# Designing an antibody Fv against an XRE family regulator

A protein surface that mixes charged, polar and hydrophobic side chains poses a chemical problem: a binder must cover the greasy groups without stranding the polar ones away from water. This site, formed by helices and loops of an XRE family transcriptional regulator from Eubacteriales, is such a surface. Every structure and outcome here is computed, and none comes from a binding experiment.

Target sequence: MEPMYLSIQPVETGKRIKQLLSEQNYTIREVQGAFGFENPQAIYKWIAGKSLPSLDNFIILSRLLHTSIENILVIDGDIPRLWVSLNQWFNDIFSLLPYNRVIRK

Starting Fv: VH: EVQLVQSGAEVKKPGASVKVSCKASGYIFTRRSIHWVRQAPGQGLEWIGYILVIFGRTTYARKFQGRVTMTADTSTSTVYMELSSLRSEDTAVYYCAREDKSVDSGFVYWGQGTLVTVSS VL: DVQVTQSPSSLSASVGDRVTITCRSSQSLLNDFGINFLSWYLHKPGKAPQLLIYEASKRVSGVPDRFSGSGSGTDFTLTISSLQPEDFATYYCQQSLLQLLTFGQGTKVEIK

Modelled complex:
């Protein structure tokens, strides 16, 4: 079986969000203000793992936390599967190079 | 240590503007918000608004909407609160204040206060 | 907007007295995760306000344990179990559920 078995771990991602916010010394109110939220409910849901931020909200989080969206996520099966995908992408590019040379003659 | 140092007392005439400064030290200025709170003589505490420095985003209490402007100067780590169209009821001590991450919903750090007097 | 109303507006007490101040909110300050967005401050003339209690019942580090907060939802209480000379001040509750923060009108605790 070769499919990617990546899944976001909502509880662990929430803990990671809380950890990263704490490392940057942000209060929940400051985070709430960055998102323009009327109340902090969504942020508490994210931290508790009851919901994930939307993709747009992950973008805002990445800017606030000075990190990538993927570093915010806790992904089951991440490291081995991501490395395989990157290697496959590089291998696909390199396999196109011999084909490209044959076409040019 | 976190410190908030405000500008000195001001005396203004009705209709003028006042700009109070709050110089911050002891933390990464651009990553935090600064709130403003005032107390008029014989009155209670009144929240004016805040600025989230990193985005320049401001939120003002409805009472002050249209008369207050908050700005930040990152080169001097200073926040400014400007109140225009001053009236005698704007006479108050103005405080800048900051929350702390260990207390998400309360102002732990306060400036020393700036007395603004509006008199004819 | 959320209104918070304190009672009483003032009170007179002696050193050693138990003092109770109430704060009532126009809407519930309790979220789905059991957090009450209500804080208590002490304010003396000529000094900056001081945060005493946050999340309705949590005492800020360094605040004496004679100060306690209780309540949930719309009704909250600050209790001073044994009033000390330094506790004569004005006390404020504050809601922080919404971005537009509001303070109560204050309760002045005076020496009898």
């Amino acid at each position: 079986m070769e499919p990617m078995y990546l899944s976001i771990q909502p509880v662990e991602t929430g803990k990671r969000i809380k950890q990263l916010l704490s490392e940057q010394n942000y209060t929940i109110r400051e985070v709430q203000g960055a998102f323009g939220f009327e109340n902090p409910q969504a942020i508490y849901k994210w931290i508790a793992g009851k919901s994930l931020p939307s993709l747009d909200n992950f973008i805002i989080l990445s800017r606030l936390l000075h990190t990538s969206i993927e570093n915010i996520l806790v992904i089951d099966g991440d490291i081995p599967r991501l490395w395989v995908s990157l290697n496959q992408w590089f291998n696909d590019i390199f396999s196109l190079l011999p084909y490209n040379r044959v076409i040019r003659k | 240590e976190v410190q908030l140092v405000q500008s000195g007392a001001e005396v203004k005439k009705p209709g003028a503007s006042v700009k109070v400064s709050c110089k911050a030290s002891g933390y990464i200025f651009t990553r935090r918000s600064i709130h403003w709170v005032r107390q008029a003589p014989g009155q209670g505490l009144e929240w004016i608004g805040y600025i989230l420095v990193i985005f320049g985003r401001t939120t003002y209490a409805r009472k002050f909407q249209g008369r207050v402007t908050m700005t930040a100067d990152t080169s001097t780590s200073t926040v400014y609160m400007e109140l225009s169209s001053l009236r005698s009821e704007d006479t108050a001590v103005y405080y800048c204040a900051r929350e702390d991450k260990s207390v998400d919903s309360g102002f732990v750090y306060w400036g020393q206060g700036t007395l603004v007097t509006v008199s004819s | 907007d959320v209104q918070v109303t304190q009672s009483p507006s003032s009170l007179s007490a002696s050193v050693g007295d138990r003092v109770t101040i109430t704060c009532r909110s126009s809407q519930s300050l309790l979220n789905d995760f059991g957090i009450n967005f209500l804080s208590w401050y002490l304010h003396k003339p000529g000094k900056a306000p001081q945060l005493l209690i946050y999340e309705a019942s949590k005492r800020v580090s360094g605040v004496p344990d004679r100060f306690s907060g209780s309540g949930s939802g719309t009704d909250f209480t600050l209790t001073i179990s044994s009033l000390q000379p330094e506790d004569f001040a004005t006390y404020y509750c504050q809601q922080s559920l919404l971005q537009l923060l509001t303070f109560g009108q204050g309760t002045k605790v005076e020496i009898k």

Binder residues are labelled VH or VL, and residues without a chain label belong to the target. Numbering runs sequentially along each chain. Each candidate is built from, and compared with, the best design so far, called the incumbent.

## 1. VL N31V

The replacement exchanges an amide in CDR-L1 for a small, branched hydrocarbon. The starting Fv cannot be placed reliably on the target, so the asparagine's contacts are unknown.

The candidate ranks higher and becomes the incumbent. VL V31 rests against Q41 and Y44, where it is probably cheaper to bury than a polar amide.

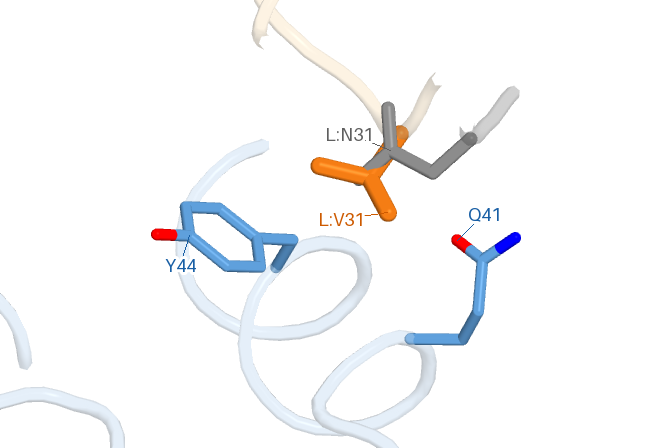
VL N31V is shown with Q41 and Y44, with the old side chain gray, the new one orange and target residues blue. In every panel, a dashed line is a polar contact in that particular model; only those that persist from model to model count as bonds in the text.

## 2. VL L97F and VL L98T

In CDR-L3, VL L97 touches N39 and P40, while VL L98 touches E38 and N39.

Predicted affinity increases, and both replacements are kept. The phenylalanine extends its reach to Q41, whereas the threonine only grazes R29 and E38. Elsewhere, VH R32 meets T27 and VL D32 meets A48. The broad ring may cover this target loop better, but neither replacement is tested alone.

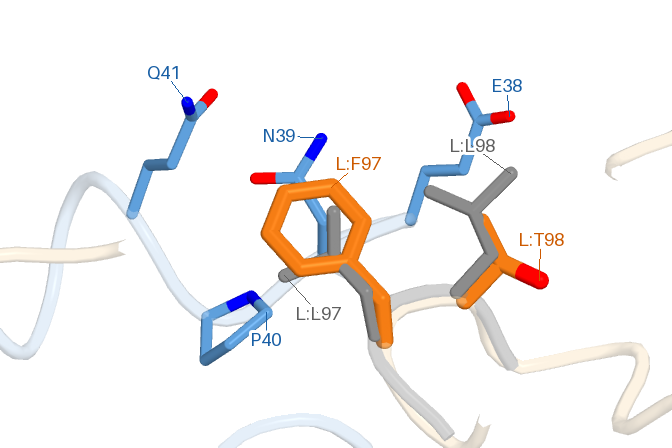
VL L97F and VL L98T appear beside E38, N39, P40 and Q41.

## 3. VH R31N and VH K101A

Two positive charges are removed. VH R31 in CDR-H1 hydrogen-bonds to the Q24 backbone, and VH K101 in CDR-H3 hydrogen-bonds to N25.

The pair is expected to hurt, so the incumbent stands. The asparagine lies against Y26 and the alanine against N25, but both hydrogen bonds disappear, as do the recently gained T27 and A48 contacts. New bonds from VH R32 and VH S33 apparently do not compensate.

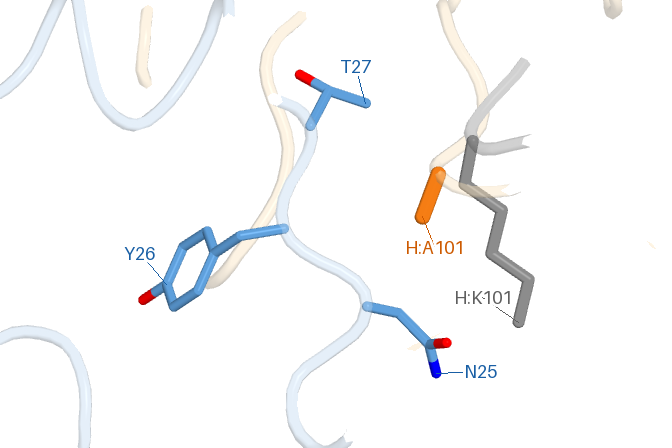
VH K101A is drawn with N25, Y26 and T27.

## 4. VH I28T and VL V31N

VH I28 in CDR-H1 makes no lasting target contact. VL V31, which lies against Q41 and Y44, returns to asparagine.

This candidate ranks far lower and is dropped. No dependable binding arrangement emerges. Losing the valine is the likelier cause, given candidate 1, although the VH replacement could contribute.

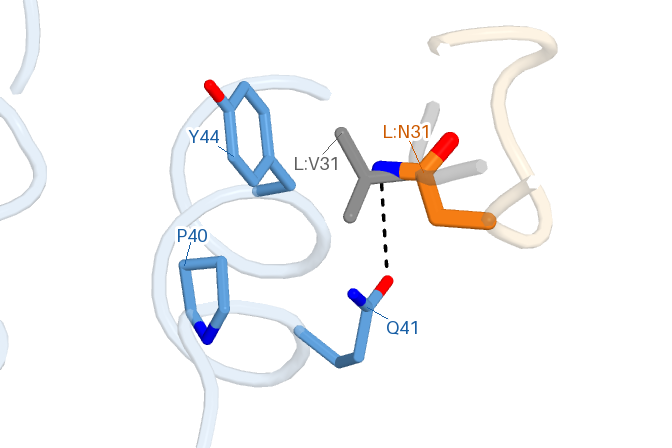
VL V31N is shown near P40, Q41 and Y44.

## 5. VH R31M and VL T98L

VH R31 donates a hydrogen bond to the Q24 backbone, while VL T98 brushes R29 and E38.

Predicted affinity decreases sharply, and neither replacement is kept. Methionine touches Q24, but its side chain cannot donate that bond. The restored leucine contacts E38 and bonds to R29 through its backbone. Despite some gains elsewhere, VH R32 leaves T27, and VL D32 no longer rests against A48 and K50. These scattered losses suggest a shift across the interface that cannot be assigned to one replacement.

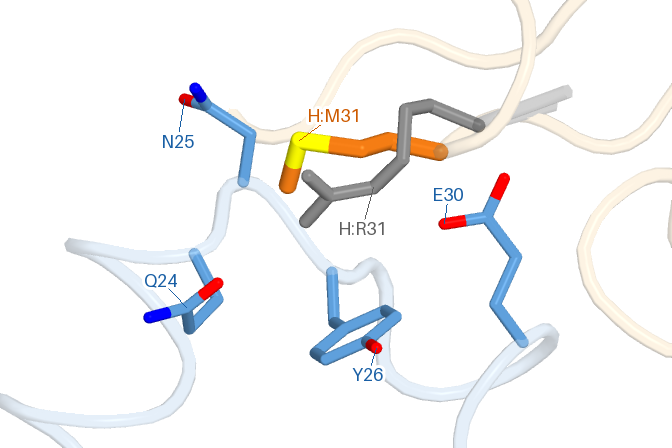
VH R31M appears with Q24, N25, Y26 and E30.

## 6. VH Y50L

VH Y50 in CDR-H2 leans against R29.

The ranking is essentially unchanged, and tyrosine stays. Leucine scarcely reaches R29, and VH R32 loses a contact with N25. The ring's contact therefore seems to contribute little.

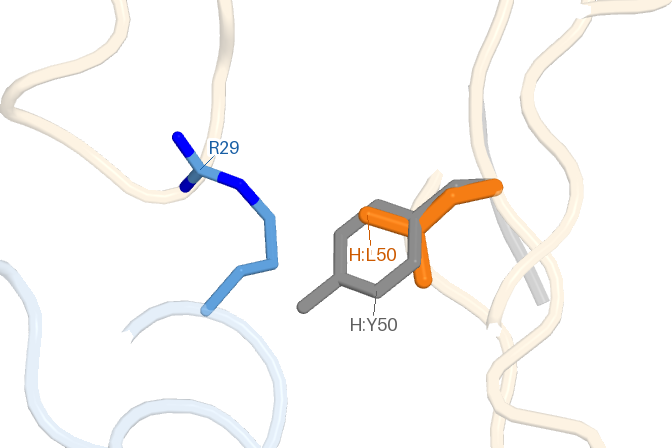
VH Y50L is drawn beside R29.

## 7. VH D104I and VL Q99N

VH D104 in CDR-H3 touches I28 and hydrogen-bonds to its backbone. VL Q99 in CDR-L3 touches Q32 and E38 and shares a backbone-to-backbone hydrogen bond with E38.

Together the replacements are expected to help, giving a new incumbent. The isoleucine only skims Y44, the asparagine retains the E38 contact and backbone bond, and VH R32 gains contact with E30. The contacts do not readily explain the gain. One possibility is that partly burying the aspartate costs more than its hydrogen bond repays.

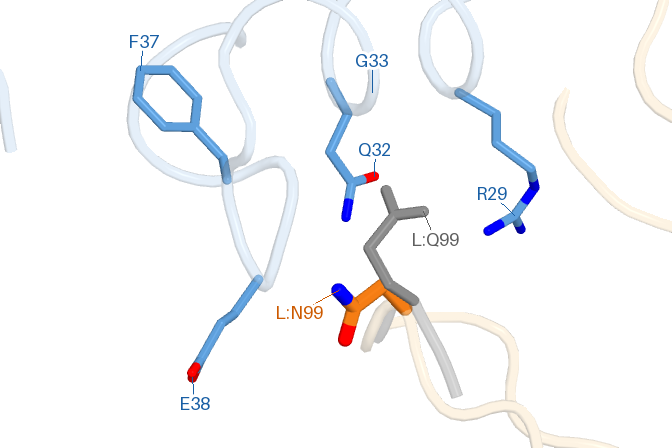
VL Q99N is shown among R29, Q32, G33, F37 and E38.

## 8. VH R31Y

An aromatic ring replaces the arginine that bonds to the Q24 backbone.

The candidate ranks lower and is set aside. Tyrosine makes only glancing contact with N25 and E30. VH S33 gains a backbone bond to E30, but VH R32 loses its E30 contact and VL D32 loses A48. All three alternatives tried at VH position 31 forfeit the Q24 bond, suggesting that arginine's long, flexible donor suits this spot.

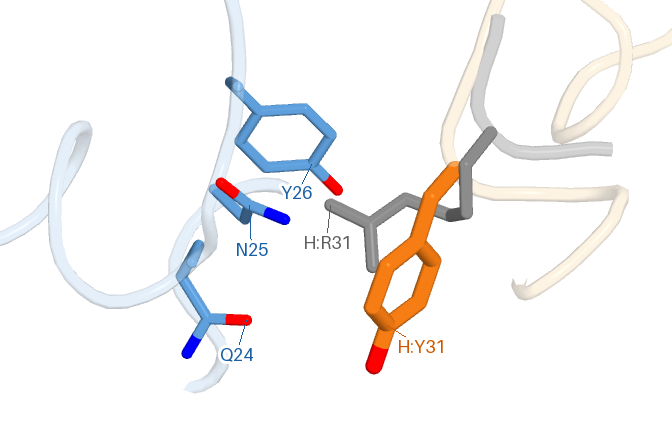
VH R31Y appears alongside Q24, N25 and Y26.

## 9. VH L52F

VH L52 in CDR-H2 sits against E30 and G33 on a target helix.

Predicted affinity decreases, so leucine remains. Phenylalanine touches the same residues, while VH R32 loses contact with E30 and VL L101 with R29. Glycine allows a close approach to a helix, and the bulkier ring may push neighbouring binder residues away.

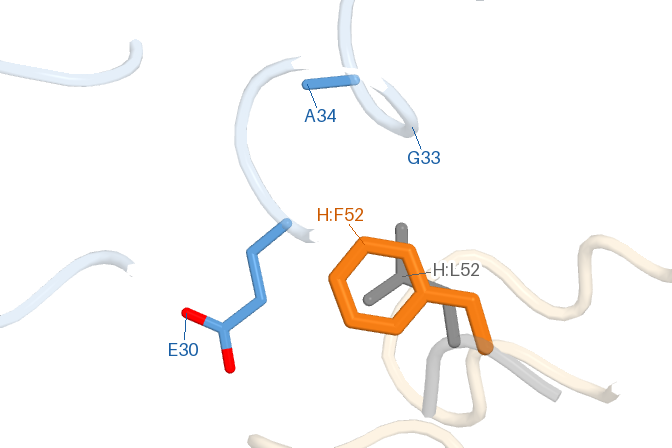
VH L52F is drawn with E30, G33 and A34.

## 10. VL N99S

VL N99 lies against E38, and their backbones share a hydrogen bond.

The replacement is expected to make little difference and is not adopted. Serine keeps the backbone bond and trades the packing for another hydrogen bond to E38. Either small, neutral polar residue appears adequate.

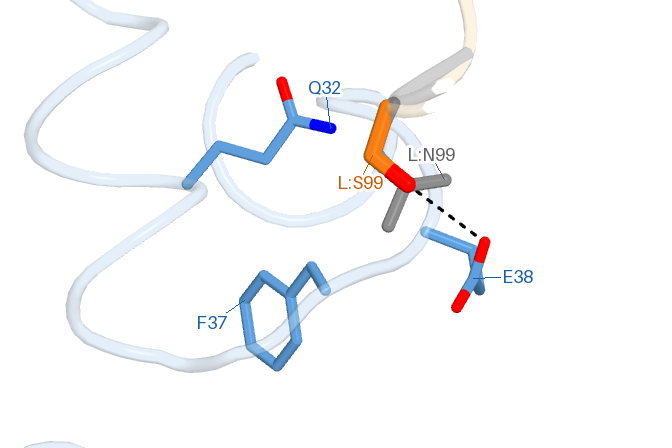
VL N99S is shown with Q32, F37 and E38.

## 11. VL F33W and VL N99W

VL F33 in CDR-L1 covers Y44, I47 and A48, while VL N99 pairs with the E38 backbone.

The candidate ranks far below the incumbent and is discarded. Its position on the target is too uncertain to assign contacts. Tryptophan may overcrowd the hydrophobic patch, the close backbone pairing, or both.

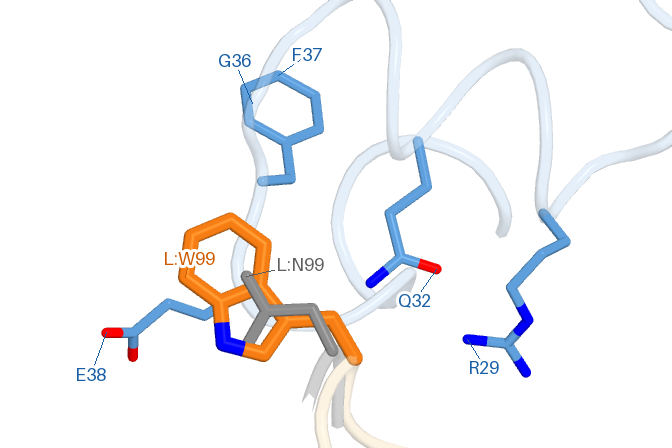
VL N99W appears with R29, Q32, G36, F37 and E38.

## 12. VH E99L and VL V31N

VH E99 in CDR-H3 forms a salt bridge with R29, and VL V31 contacts Q41 and Y44.

This pair is expected to hurt greatly, and the incumbent holds. The modelled complex is unreliable, as in every design with asparagine at VL position 31. Removing the countercharge for R29 may add to the damage, but its cost is not isolated.

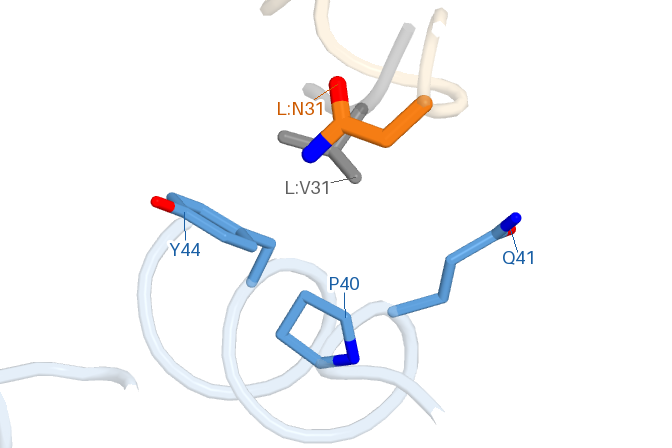
VL V31N is drawn beside P40, Q41 and Y44.

## 13. VH K101T

In the incumbent, VH K101 touches N25 but no longer hydrogen-bonds to it.

Predicted affinity increases, and threonine is carried forward. It hydrogen-bonds to N25 and nestles against N25 and T27. VL F37 also reaches I28 and the VL T98 backbone bonds to R29, although VH R32 loses some contact with E30. A short, branched side chain plausibly places a hydroxyl here at less entropic cost than ordering a lysine.

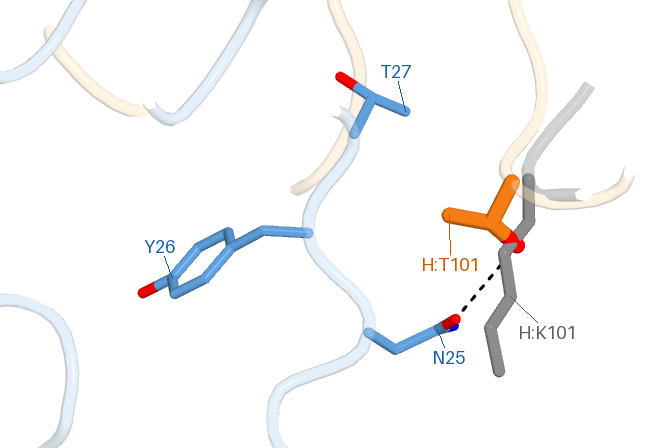
VH K101T is shown with N25, Y26 and T27.

## 14. VH F55Y

A hydroxyl is added to the CDR-H2 ring that rests on A34 and L64.

The candidate ranks about level with the incumbent, which keeps phenylalanine. Tyrosine retains A34 but not L64, and its hydroxyl seems to find no useful partner.

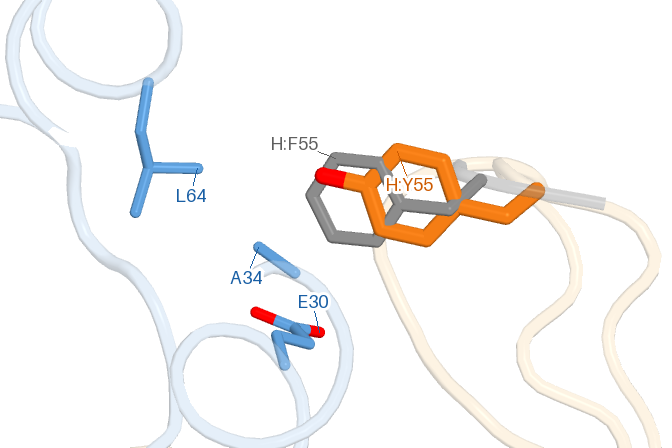
VH F55Y appears near E30, A34 and L64.

## 15. VH I104D and VL N99D

Aspartates replace VH I104, which lightly touches I28 and Y44, and VL N99, which contacts E38 and bonds to its backbone.

Predicted affinity decreases steeply, and both are rejected. VH D104 lies against I28, while VL D99 keeps only the backbone bond. Hydrogen bonds from VH T101 to N25 and VH S105 to R29 vanish, along with the VH R32 contact to T27. Repulsion from E38 and burial of charge beside I28 are both plausible causes.

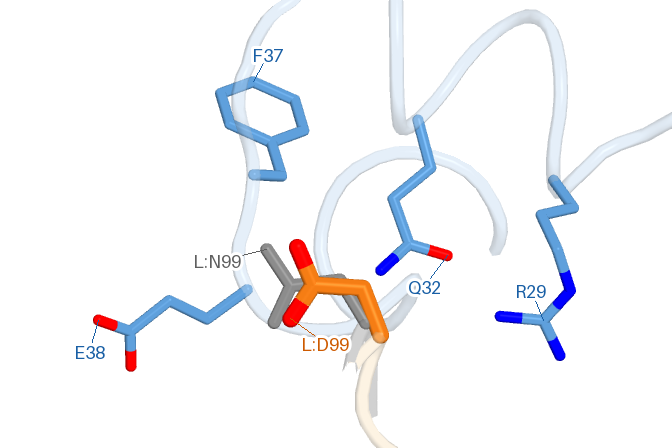
VL N99D is drawn among R29, Q32, F37 and E38.

## 16. VH I104M and VL D32L

VH I104 brushes I28 and Y44. VL D32 in CDR-L1 contacts Y44, A48 and K50, forming a salt bridge with the lysine.

The candidate ranks lower, leaving the incumbent in place. Methionine engages I28 and Y44 more fully, and leucine touches Y44, K45 and K50. However, the salt bridge is gone, VL V31 loses Q41, and VH R32 loses T27. The missing charge pair may outweigh the added hydrophobic contact, though the two replacements cannot be separated.

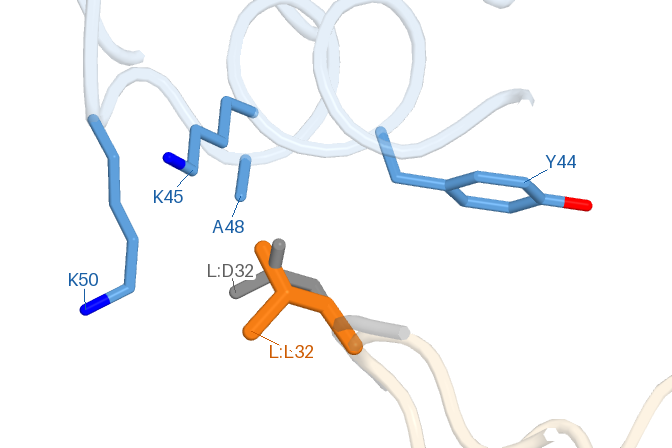
VL D32L is shown with Y44, K45, A48 and K50.

## What this target wants from a binder

Candidate 13 is the best overall, ranking far higher than the start, with a confidently predicted interface. It carries VH K101T and VH D104I, together with VL N31V, VL L97F, VL L98T and VL Q99N.

Final Fv: VH: EVQLVQSGAEVKKPGASVKVSCKASGYIFTRRSIHWVRQAPGQGLEWIGYILVIFGRTTYARKFQGRVTMTADTSTSTVYMELSSLRSEDTAVYYCAREDTSVISGFVYWGQGTLVTVSS VL: DVQVTQSPSSLSASVGDRVTITCRSSQSLLVDFGINFLSWYLHKPGKAPQLLIYEASKRVSGVPDRFSGSGSGTDFTLTISSLQPEDFATYYCQQSFTNLLTFGQGTKVEIK

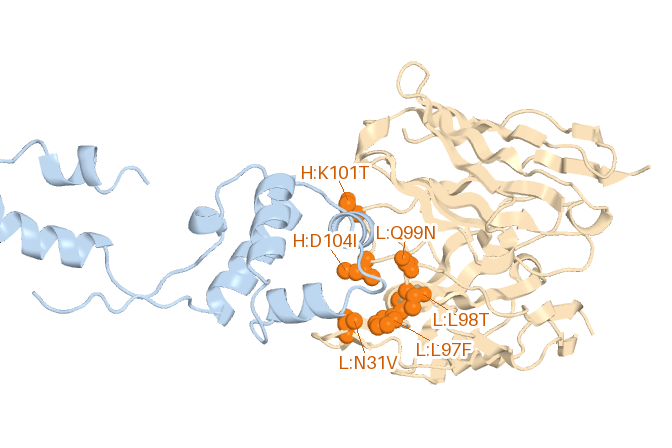
The whole final complex shows the target in pale blue and the binder in pale orange, with side chains that differ from the start as orange spheres.

The predictions favor hydrophobic cover around P40, Q41 and Y44, supplied by valine at VL position 31 alongside VL F33, VL I35, VL F37 and VL F97. They also favor a design with matched charges: VH E99 with R29, VH R32 with E30, and VL D32 with K50, although none of these pairs is tested alone.

Near Q24 and N25, the preferred side chains are hydrogen-bond donors of suitable reach, arginine at VH position 31 and threonine at VH position 101. VL position 99 pairs with E38 through its backbone and accepts asparagine or serine. Leucine suits VH position 52, while VH positions 50 and 55 tolerate the alternatives tried.

The predictions argue against asparagine at VL position 31, tyrosine at VH position 31 and phenylalanine at VH position 52. With less certainty, because the evidence comes from paired replacements, they also discourage aspartate at VH position 104 and VL position 99, tryptophan at VL positions 33 and 99, and trading a salt bridge for a hydrophobic side chain.